A single tryptophan marks one edge of the binding site on this deazaflavin-dependent oxidoreductase, a nitroreductase-family protein from Streptosporangiales. Beyond it, nonpolar patches share the surface with an abundance of arginines.

The target sequence: MTSADLPPRLARMSRVPARLLSWGVPMGPLRLLRTTGRRSGLLRTAPVALLKFDGREWLVSPFGDTHWVHNVRADGRAEVGRGRRFRRVRLTEVTGGREQAVLRAYRRKFGIVPFVRDTFDARPDAPRPVFLIDPPS

The starting design, a minibinder of 76 residues: DPGEAFYALQIAMTMLHAALDGKDDDGYFDPNEGDDDVSEEEMKRIAKKLDKLEKALSKGKVSFKEFVKRYMKIFD

The two are predicted to dock like this:
Amino acid sequence: MTSADLPPRLARMSRVPARLLSWGVPMGPLRLLRTTGRRSGLLRTAPVALLKFDGREWLVSPFGDTHWVHNVRADGRAEVGRGRRFRRVRLTEVTGGREQAVLRAYRRKFGIVPFVRDTFDARPDAPRPVFLIDPPS
Amino acid sequence: DPGEAFYALQIAMTMLHAALDGKDDDGYFDPNEGDDDVSEEEMKRIAKKLDKLEKALSKGKVSFKEFVKRYMKIFD
Repeated sequence: MTSADLPPRLARMSRVPARLLSWGVPMGPLRLLRTTGRRSGLLRTAPVALLKFDGREWLVSPFGDTHWVHNVRADGRAEVGRGRRFRRVRLTEVTGGREQAVLRAYRRKFGIVPFVRDTFDARPDAPRPVFLIDPPS
Repeated sequence: DPGEAFYALQIAMTMLHAALDGKDDDGYFDPNEGDDDVSEEEMKRIAKKLDKLEKALSKGKVSFKEFVKRYMKIFD
């Protein structure tokens, strides 16, 4: 399934917020993540949500090992922002107890929306990579 | 928290788009790529409606159920 297969309303709902971000419009915790493509070496962009938890900032991939996850695993240097306002960051994958705490916080915060909750609850053991956001090293 | 629900819905829809569009080896995604069915003027109209709706939700002027209904309608 691709975005071209979505009904027009759903396609607009998914595309328009990302386009607004690219124009610099604040969209709450939504940001654009810039990574280095692991195969091409070219700049790649993906929408992500900033999670503030335990005094730190985090990214979660609720859909598993997506392309941006693979890119970050190959090169943890990235940029996070919107429009022309991007900051350089370092992303470090976190596993174990702290990963689980972040996933619980993510589900608690964003699981108010049935789609997000149902996605988590349908496959509670599915891999959902967690990254800590640090300043650039 | 009603403001959290607003962001969660936006997050779900936008991240679904990115998960569906990553067809090349590196996950190419361009938020401006695609049909020209959404003009700059339409984008500004949508952004304004989203802002008003978020404020209405945050102030308790609409229920969460009504918020979701209006949110979906913005993109008709």

Each round tested a variant against the baseline, the best design up to that point. Nothing was measured at the bench, so all structures and effects on binding are computed predictions.

Round 1 combined two binder loop changes, Asp30→Ser and Asp76→Glu. Asp30 grazed target Arg15, while Asp76 formed a salt bridge with target Arg9. The pair was predicted to diminish binding. The variant could not be placed reliably on the target, leaving the cause unclear.

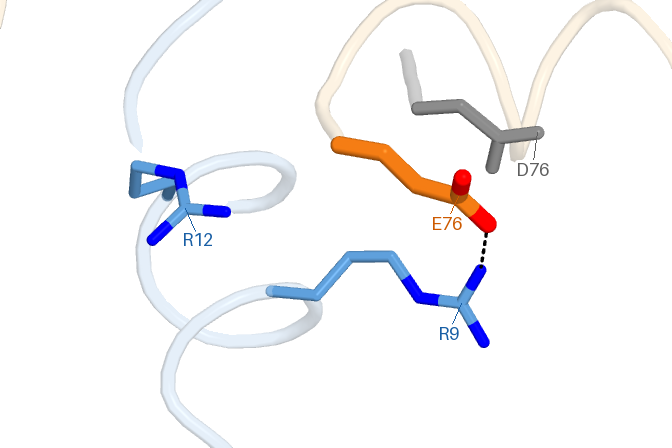
Asp76→Glu beside target Arg9 and Arg12, with the old side chain gray, the new one orange and target residues blue. Each close-up shows one of several predicted models, with close polar atoms joined by dashes; the discussion ignores those that don't recur across predictions.

Round 2 tried Leu20→Tyr and Phe29→Ile. Leu20, in the binder's first helix, rested against target Met1 and Thr2, and Phe29, in the following loop, against target Ala18 and Pro47. Predicted binding diminished, and no dependable pose emerged. Either new side chain may have been the wrong shape for its patch.

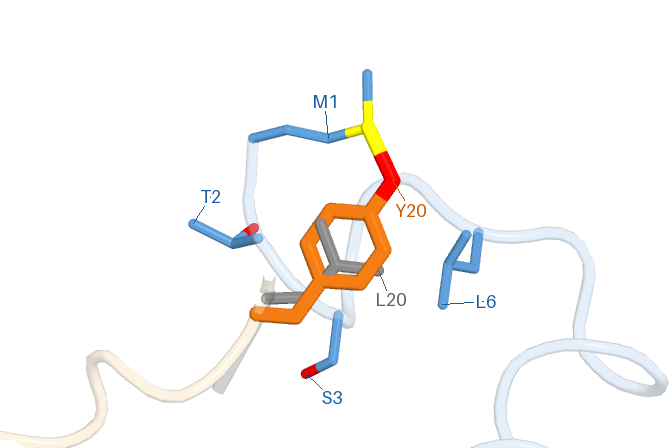
Leu20→Tyr near target Met1, Thr2, Ser3 and Leu6.

Round 3 made one change, Asp26→His. This loop aspartate hydrogen-bonded to the backbone of target Arg38, Arg39 and Ser40 and to the Ser40 side chain, and formed a salt bridge with target Arg44. Histidine was predicted to diminish binding sharply, with no trustworthy pose. A small carboxylate suits a cluster of backbone NH groups, and a larger, mostly neutral ring probably could not stand in for it.

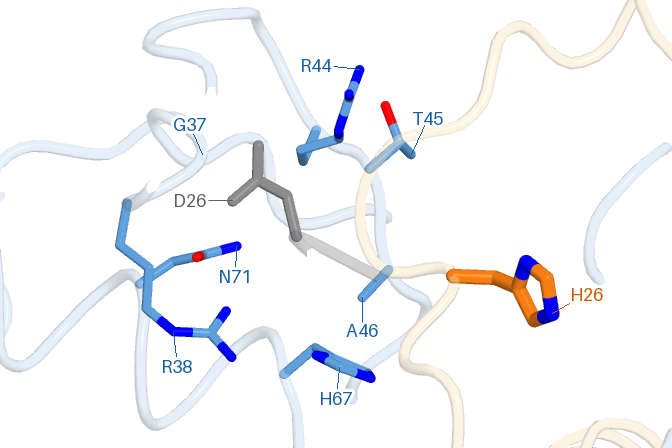
Asp26→His, with the variant overlaid on the earlier pose, near target Gly37, Arg38, Arg44 and Asn71.

Round 4 paired His17→Ala with Asp35→Leu. His17, in the first helix, touched target Ser3 and Arg15 and hydrogen-bonded to Ser14, while Asp35, in the loop, only brushed target Arg19. Together the changes were predicted to boost binding, and both entered the baseline. Ala17 still touched target Ser14. Leu35 lay against target Arg12, Arg15, Val16 and Arg19, its backbone hydrogen-bonding to Arg19. Arginine has a greasy stem beneath its charged tip, which may have suited leucine, though either change could account for the gain.

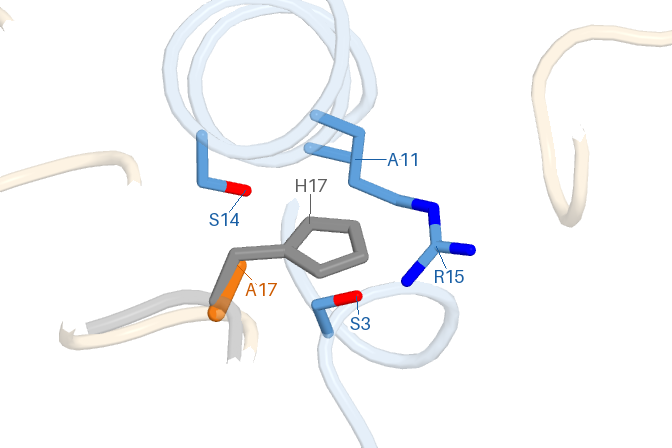
His17→Ala among target Ser3, Ala11, Ser14 and Arg15.

Round 5 brought Glu33→Ser and Leu35→Ile to the loop. Glu33 hydrogen-bonded to target Arg15 through its own backbone, and Leu35 covered target Val16 and the nearby arginines. Predicted binding held level, so the baseline stayed. Both replacements kept those contacts, plausibly because a backbone bond needs no particular side chain and isoleucine resembles leucine.

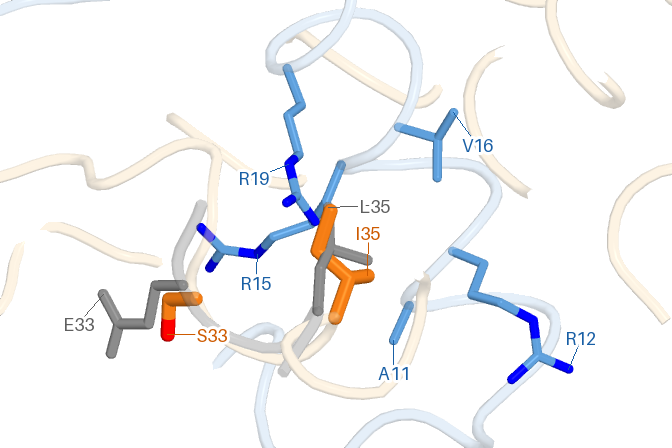
Leu35→Ile and Glu33→Ser beside target Arg12, Arg15, Val16 and Arg19.

Round 6 tested Tyr7→Phe and Met13→Leu in the first helix. Tyr7 lay over target Met27, Gly28 and Pro29, and binder Met13 met the target's own Met13 and Ser14. Modelled binding was essentially unchanged, and neither change was kept. The new residues touched the same partners, suggesting that the hydroxyl and sulfur contributed little.

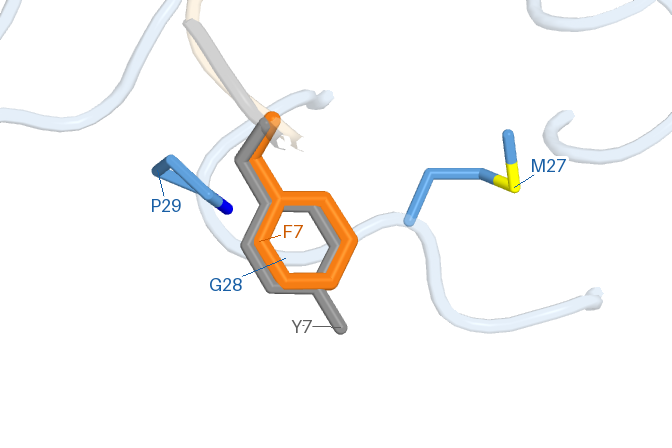
Tyr7→Phe against target Met27, Gly28 and Pro29.

Round 7 introduced Gly22→Ser just past the first helix, where the glycine skimmed target His67. The change was predicted to boost binding and was carried forward. Serine had equally little contact with His67, although binder Asp21 now leaned on target Arg15. Direct contacts explain little here, but replacing a flexible glycine may have steadied the loop.

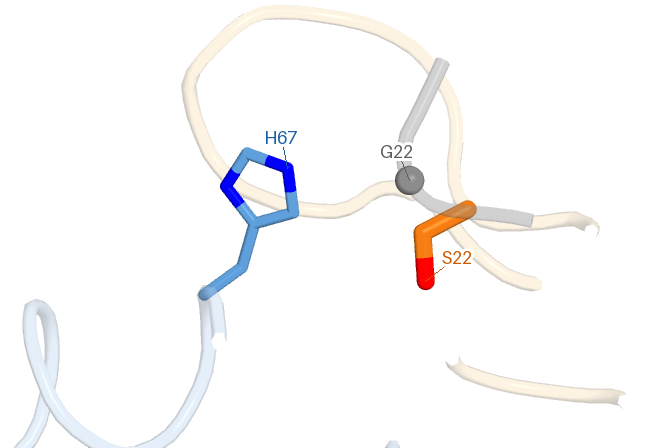
Gly22→Ser near target His67.

Round 8 combined Thr14→His and Asp37→Gln. Thr14, in the first helix, nestled among target Pro17, Ala18, Leu30 and Pro47, while Asp37, in the loop, scarcely reached target Arg12. Binding was predicted to diminish greatly, and no reliable pose was found. Histidine may have overfilled that nonpolar niche, though its effect was not isolated.

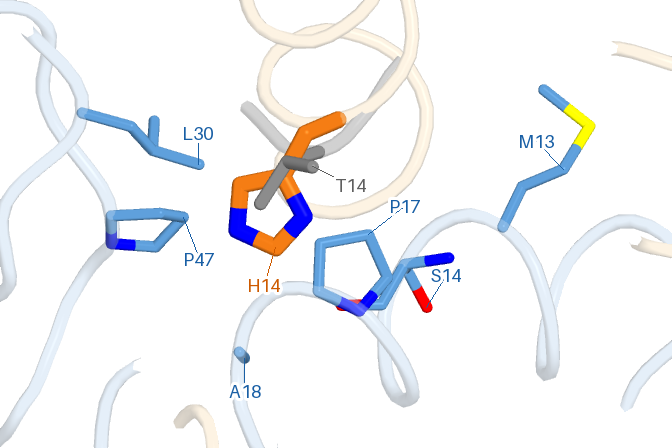
Thr14→His among target Pro17, Ala18, Leu30 and Pro47.

Round 9 tried Asp26→Trp, replacing the aspartate bonded to the target's Arg38 to Ser40 loop. This diminished predicted binding severely. Tryptophan found no lasting contact with the target, presumably because its bulky ring could neither fit the loop nor accept its hydrogen bonds.

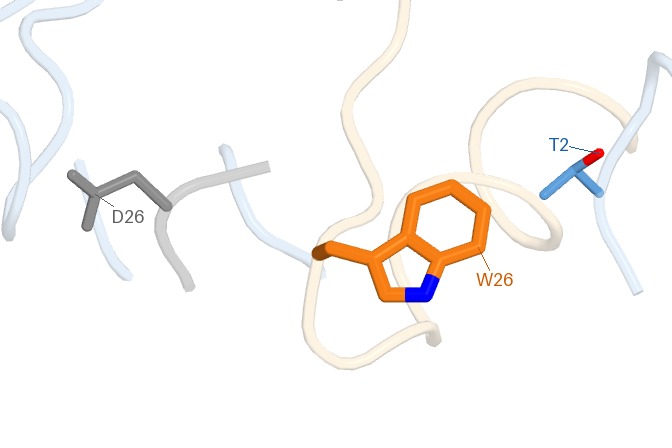
Asp26→Trp, with the old binder overlaid on the new pose and target Thr2 drawn.

Round 10 moved to the third helix with Phe75→Glu. The ring had rested on target Arg12, Met13 and Val16. The change was predicted to diminish binding. Glutamate gained a salt bridge with target Arg12 but lost Val16, and binder Thr14 slipped off target Pro17 and Leu30. The added charge pair apparently could not repay the lost nonpolar packing.

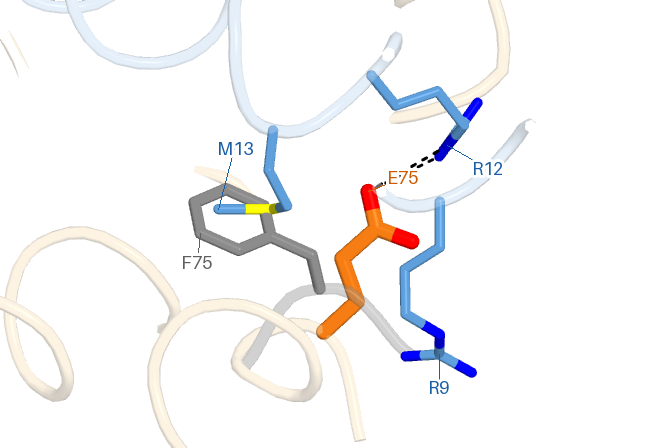
Phe75→Glu, with the old binder overlaid on the new pose, beside target Arg9, Arg12 and Met13.

Round 11 joined Ile11→Ser with Asp25→Glu. Ile11, in the first helix, contacted target Pro29, Leu30, Ala49 and Phe110. Asp25, in the loop, had a salt bridge to target Arg39 and a backbone hydrogen bond to target His67. The pair boosted predicted binding and joined the baseline. Ser11 retained only Phe110, whereas Glu25 kept the old interactions and added a backbone hydrogen bond to target Arg38. The longer acid may have seated the loop better, or the smaller serine may have let the helix settle, since binder Met15 now reached target Ala49.

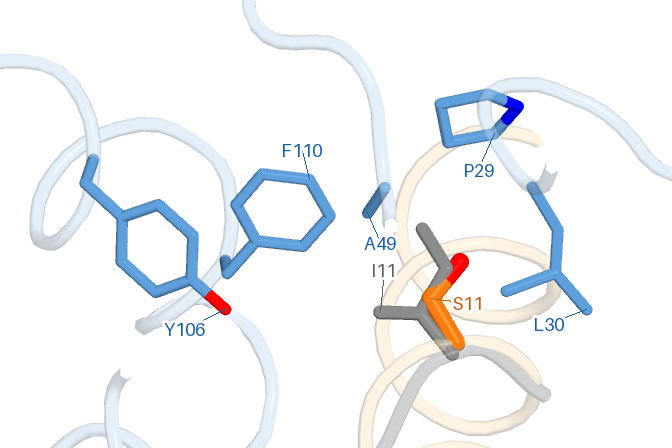
Ile11→Ser among target Pro29, Leu30, Ala49 and Phe110.

Round 12 placed Glu4→Leu and Thr14→Ser in the first helix. Glu4 had only glancing contact with target Ile112, while Thr14 pressed against target Pro17, Leu30 and Pro47. Modelled binding diminished steeply. Leu4 picked up target Lys109 and Ile112, but Ser14 lost Pro17. Threonine's extra methyl group may have mattered, although the leucine could share the blame.

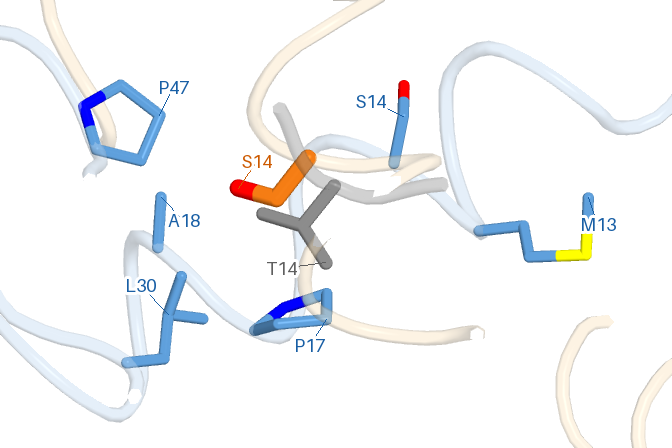
Thr14→Ser beside target Pro17, Leu30 and Pro47.

Round 13 tested Asp26→Tyr, at the residue hydrogen-bonded to target Arg38, Arg39 and Ser40. Tyrosine was predicted to diminish binding. It made no consistent target contact, suggesting once more that a ring could not replace the compact carboxylate.

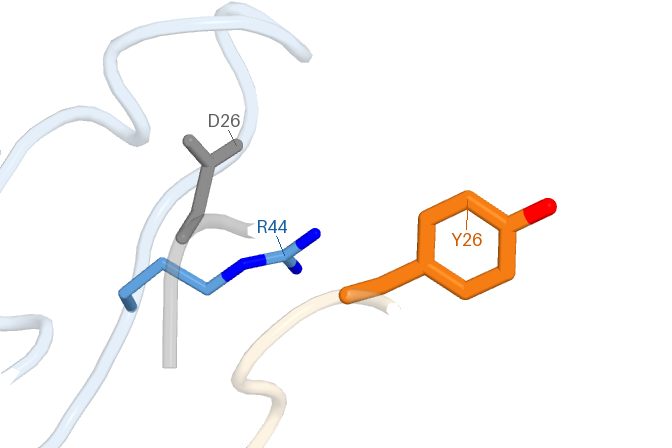
Asp26→Tyr, with the old binder overlaid on the new pose and target Arg44 drawn.

Round 14 combined Ala12→Val and Leu35→Tyr. Ala12, in the first helix, sat at the fringe of target Phe63 and Val116, and Leu35 lay along target Arg15, Val16 and Arg19. Predicted binding hardly moved, and the baseline stood. Val12 reached target Phe110, Val113 and Val116, while Tyr35 kept the backbone bond to Arg19 but packed only against Arg15. Gains and losses may have cancelled.

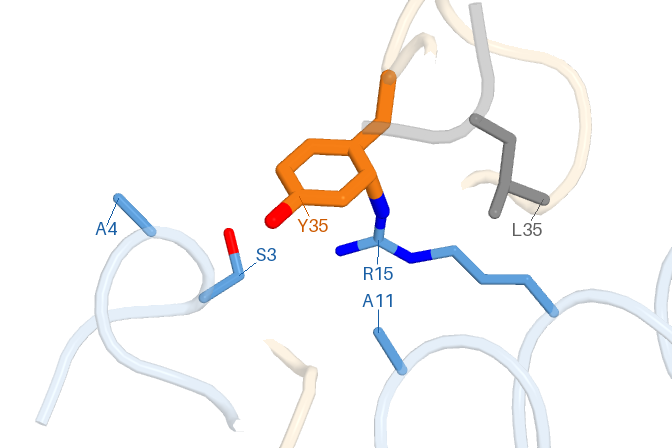
Leu35→Tyr, with the old binder overlaid on the new pose, near target Ser3, Ala4, Ala11 and Arg15.

Round 15 tried Ala8→Leu and Glu25→Thr. Ala8, in the first helix, touched target Phe110, and Glu25 engaged target Arg38, Arg39 and His67. The combination was predicted to diminish binding. Leu8 added target Lys109 and Ile112, but Thr25 was left just grazing target Arg44. Losing the salt bridge and backbone bonds was a likely cause, though not separable from the leucine.

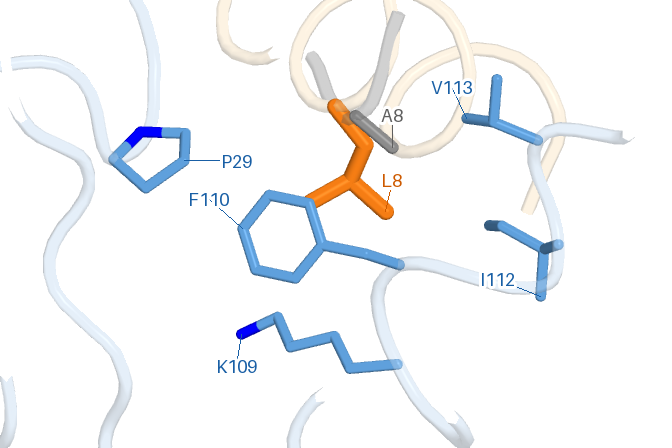
Ala8→Leu beside target Lys109, Phe110 and Ile112.

Round 16 paired Thr14→Ser with Met72→Glu. Thr14 occupied its niche by target Pro17, Leu30 and Pro47, and Met72, in the third helix, touched target Met13. Predicted binding was greatly diminished. Ser14 again lost Pro17, while Glu72 held a charge against the nonpolar methionine. The repeated result pointed toward threonine's methyl group, although serine was never tried alone.

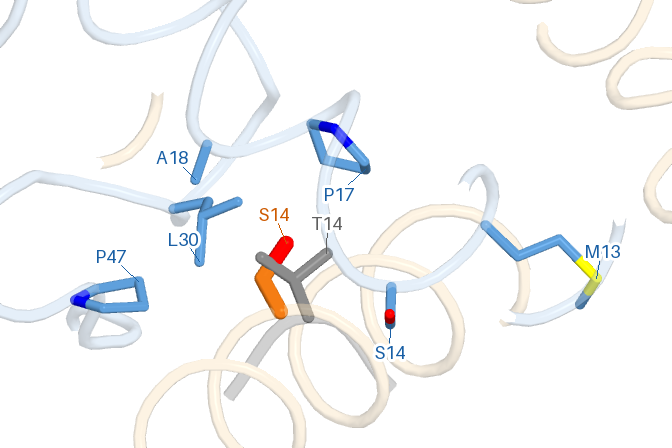
Thr14→Ser with target Met13, Pro17, Leu30 and Pro47.

Round 17 made the changes Ser11→Val and Glu25→Asp. Ser11 touched target Phe110, and Glu25 held its salt bridge to target Arg39 and backbone bonds to target Arg38 and His67. Together they diminished predicted binding. Val11 added target Leu30 and Ala49, while Asp25 lost the salt bridge and the Arg38 bond. This roughly reversed round 11, and could reflect a shorter acid, a bulkier residue 11, or both.

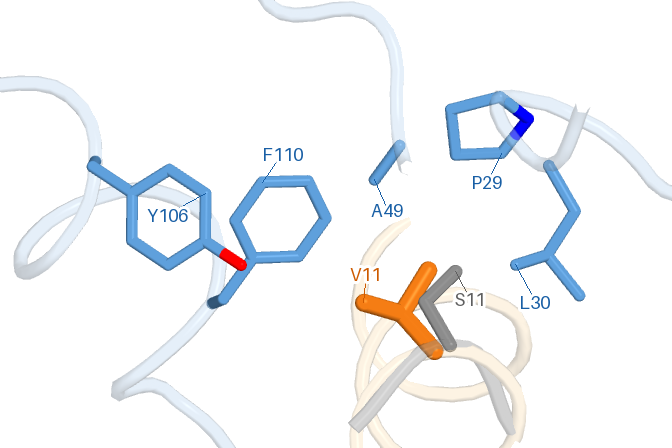
Ser11→Val among target Leu30, Ala49 and Phe110.

The best design overall was the baseline from round 11, carrying Ile11→Ser, His17→Ala, Gly22→Ser, Asp25→Glu and Asp35→Leu. Its predicted binding was far better than that of the starting design, and its interface was modelled with confidence.

Its sequence: DPGEAFYALQSAMTMLAAALDSKDEDGYFDPNEGLDDVSEEEMKRIAKKLDKLEKALSKGKVSFKEFVKRYMKIFD

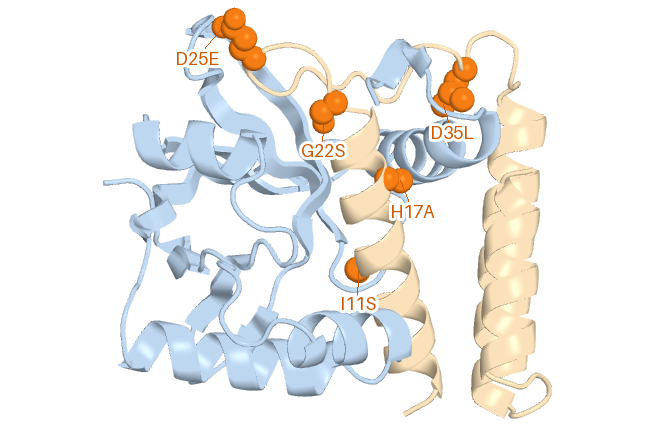
The whole final complex, with the target pale blue, the binder pale orange and side chains that differ from the start as orange spheres.

Against this target, the predictions favored an acidic binder loop facing the target's Arg38 to Arg44 stretch. Asp26 had the clearest support, with its small carboxylate accepting backbone hydrogen bonds. Glutamate at binder position 25 and serine at 22 were also preferred, though only the serine was tested alone.

Along the binder's first helix, the predictions favored threonine at 14, against target Pro17, Leu30 and Pro47, and small residues at 11 and 17, all on the evidence of paired changes. Position 7 accepted tyrosine or phenylalanine. The target's arginine-rich helix appeared to suit nonpolar partners, with phenylalanine at binder position 75 and leucine or isoleucine at 35, where tyrosine was also tolerated alongside Val12.

The predictions argued against rings at binder position 26, histidine or serine at 14, and shorter side chains at 25. They also discouraged trading the nonpolar packing at 75 for a salt bridge, even on a surface this rich in arginine.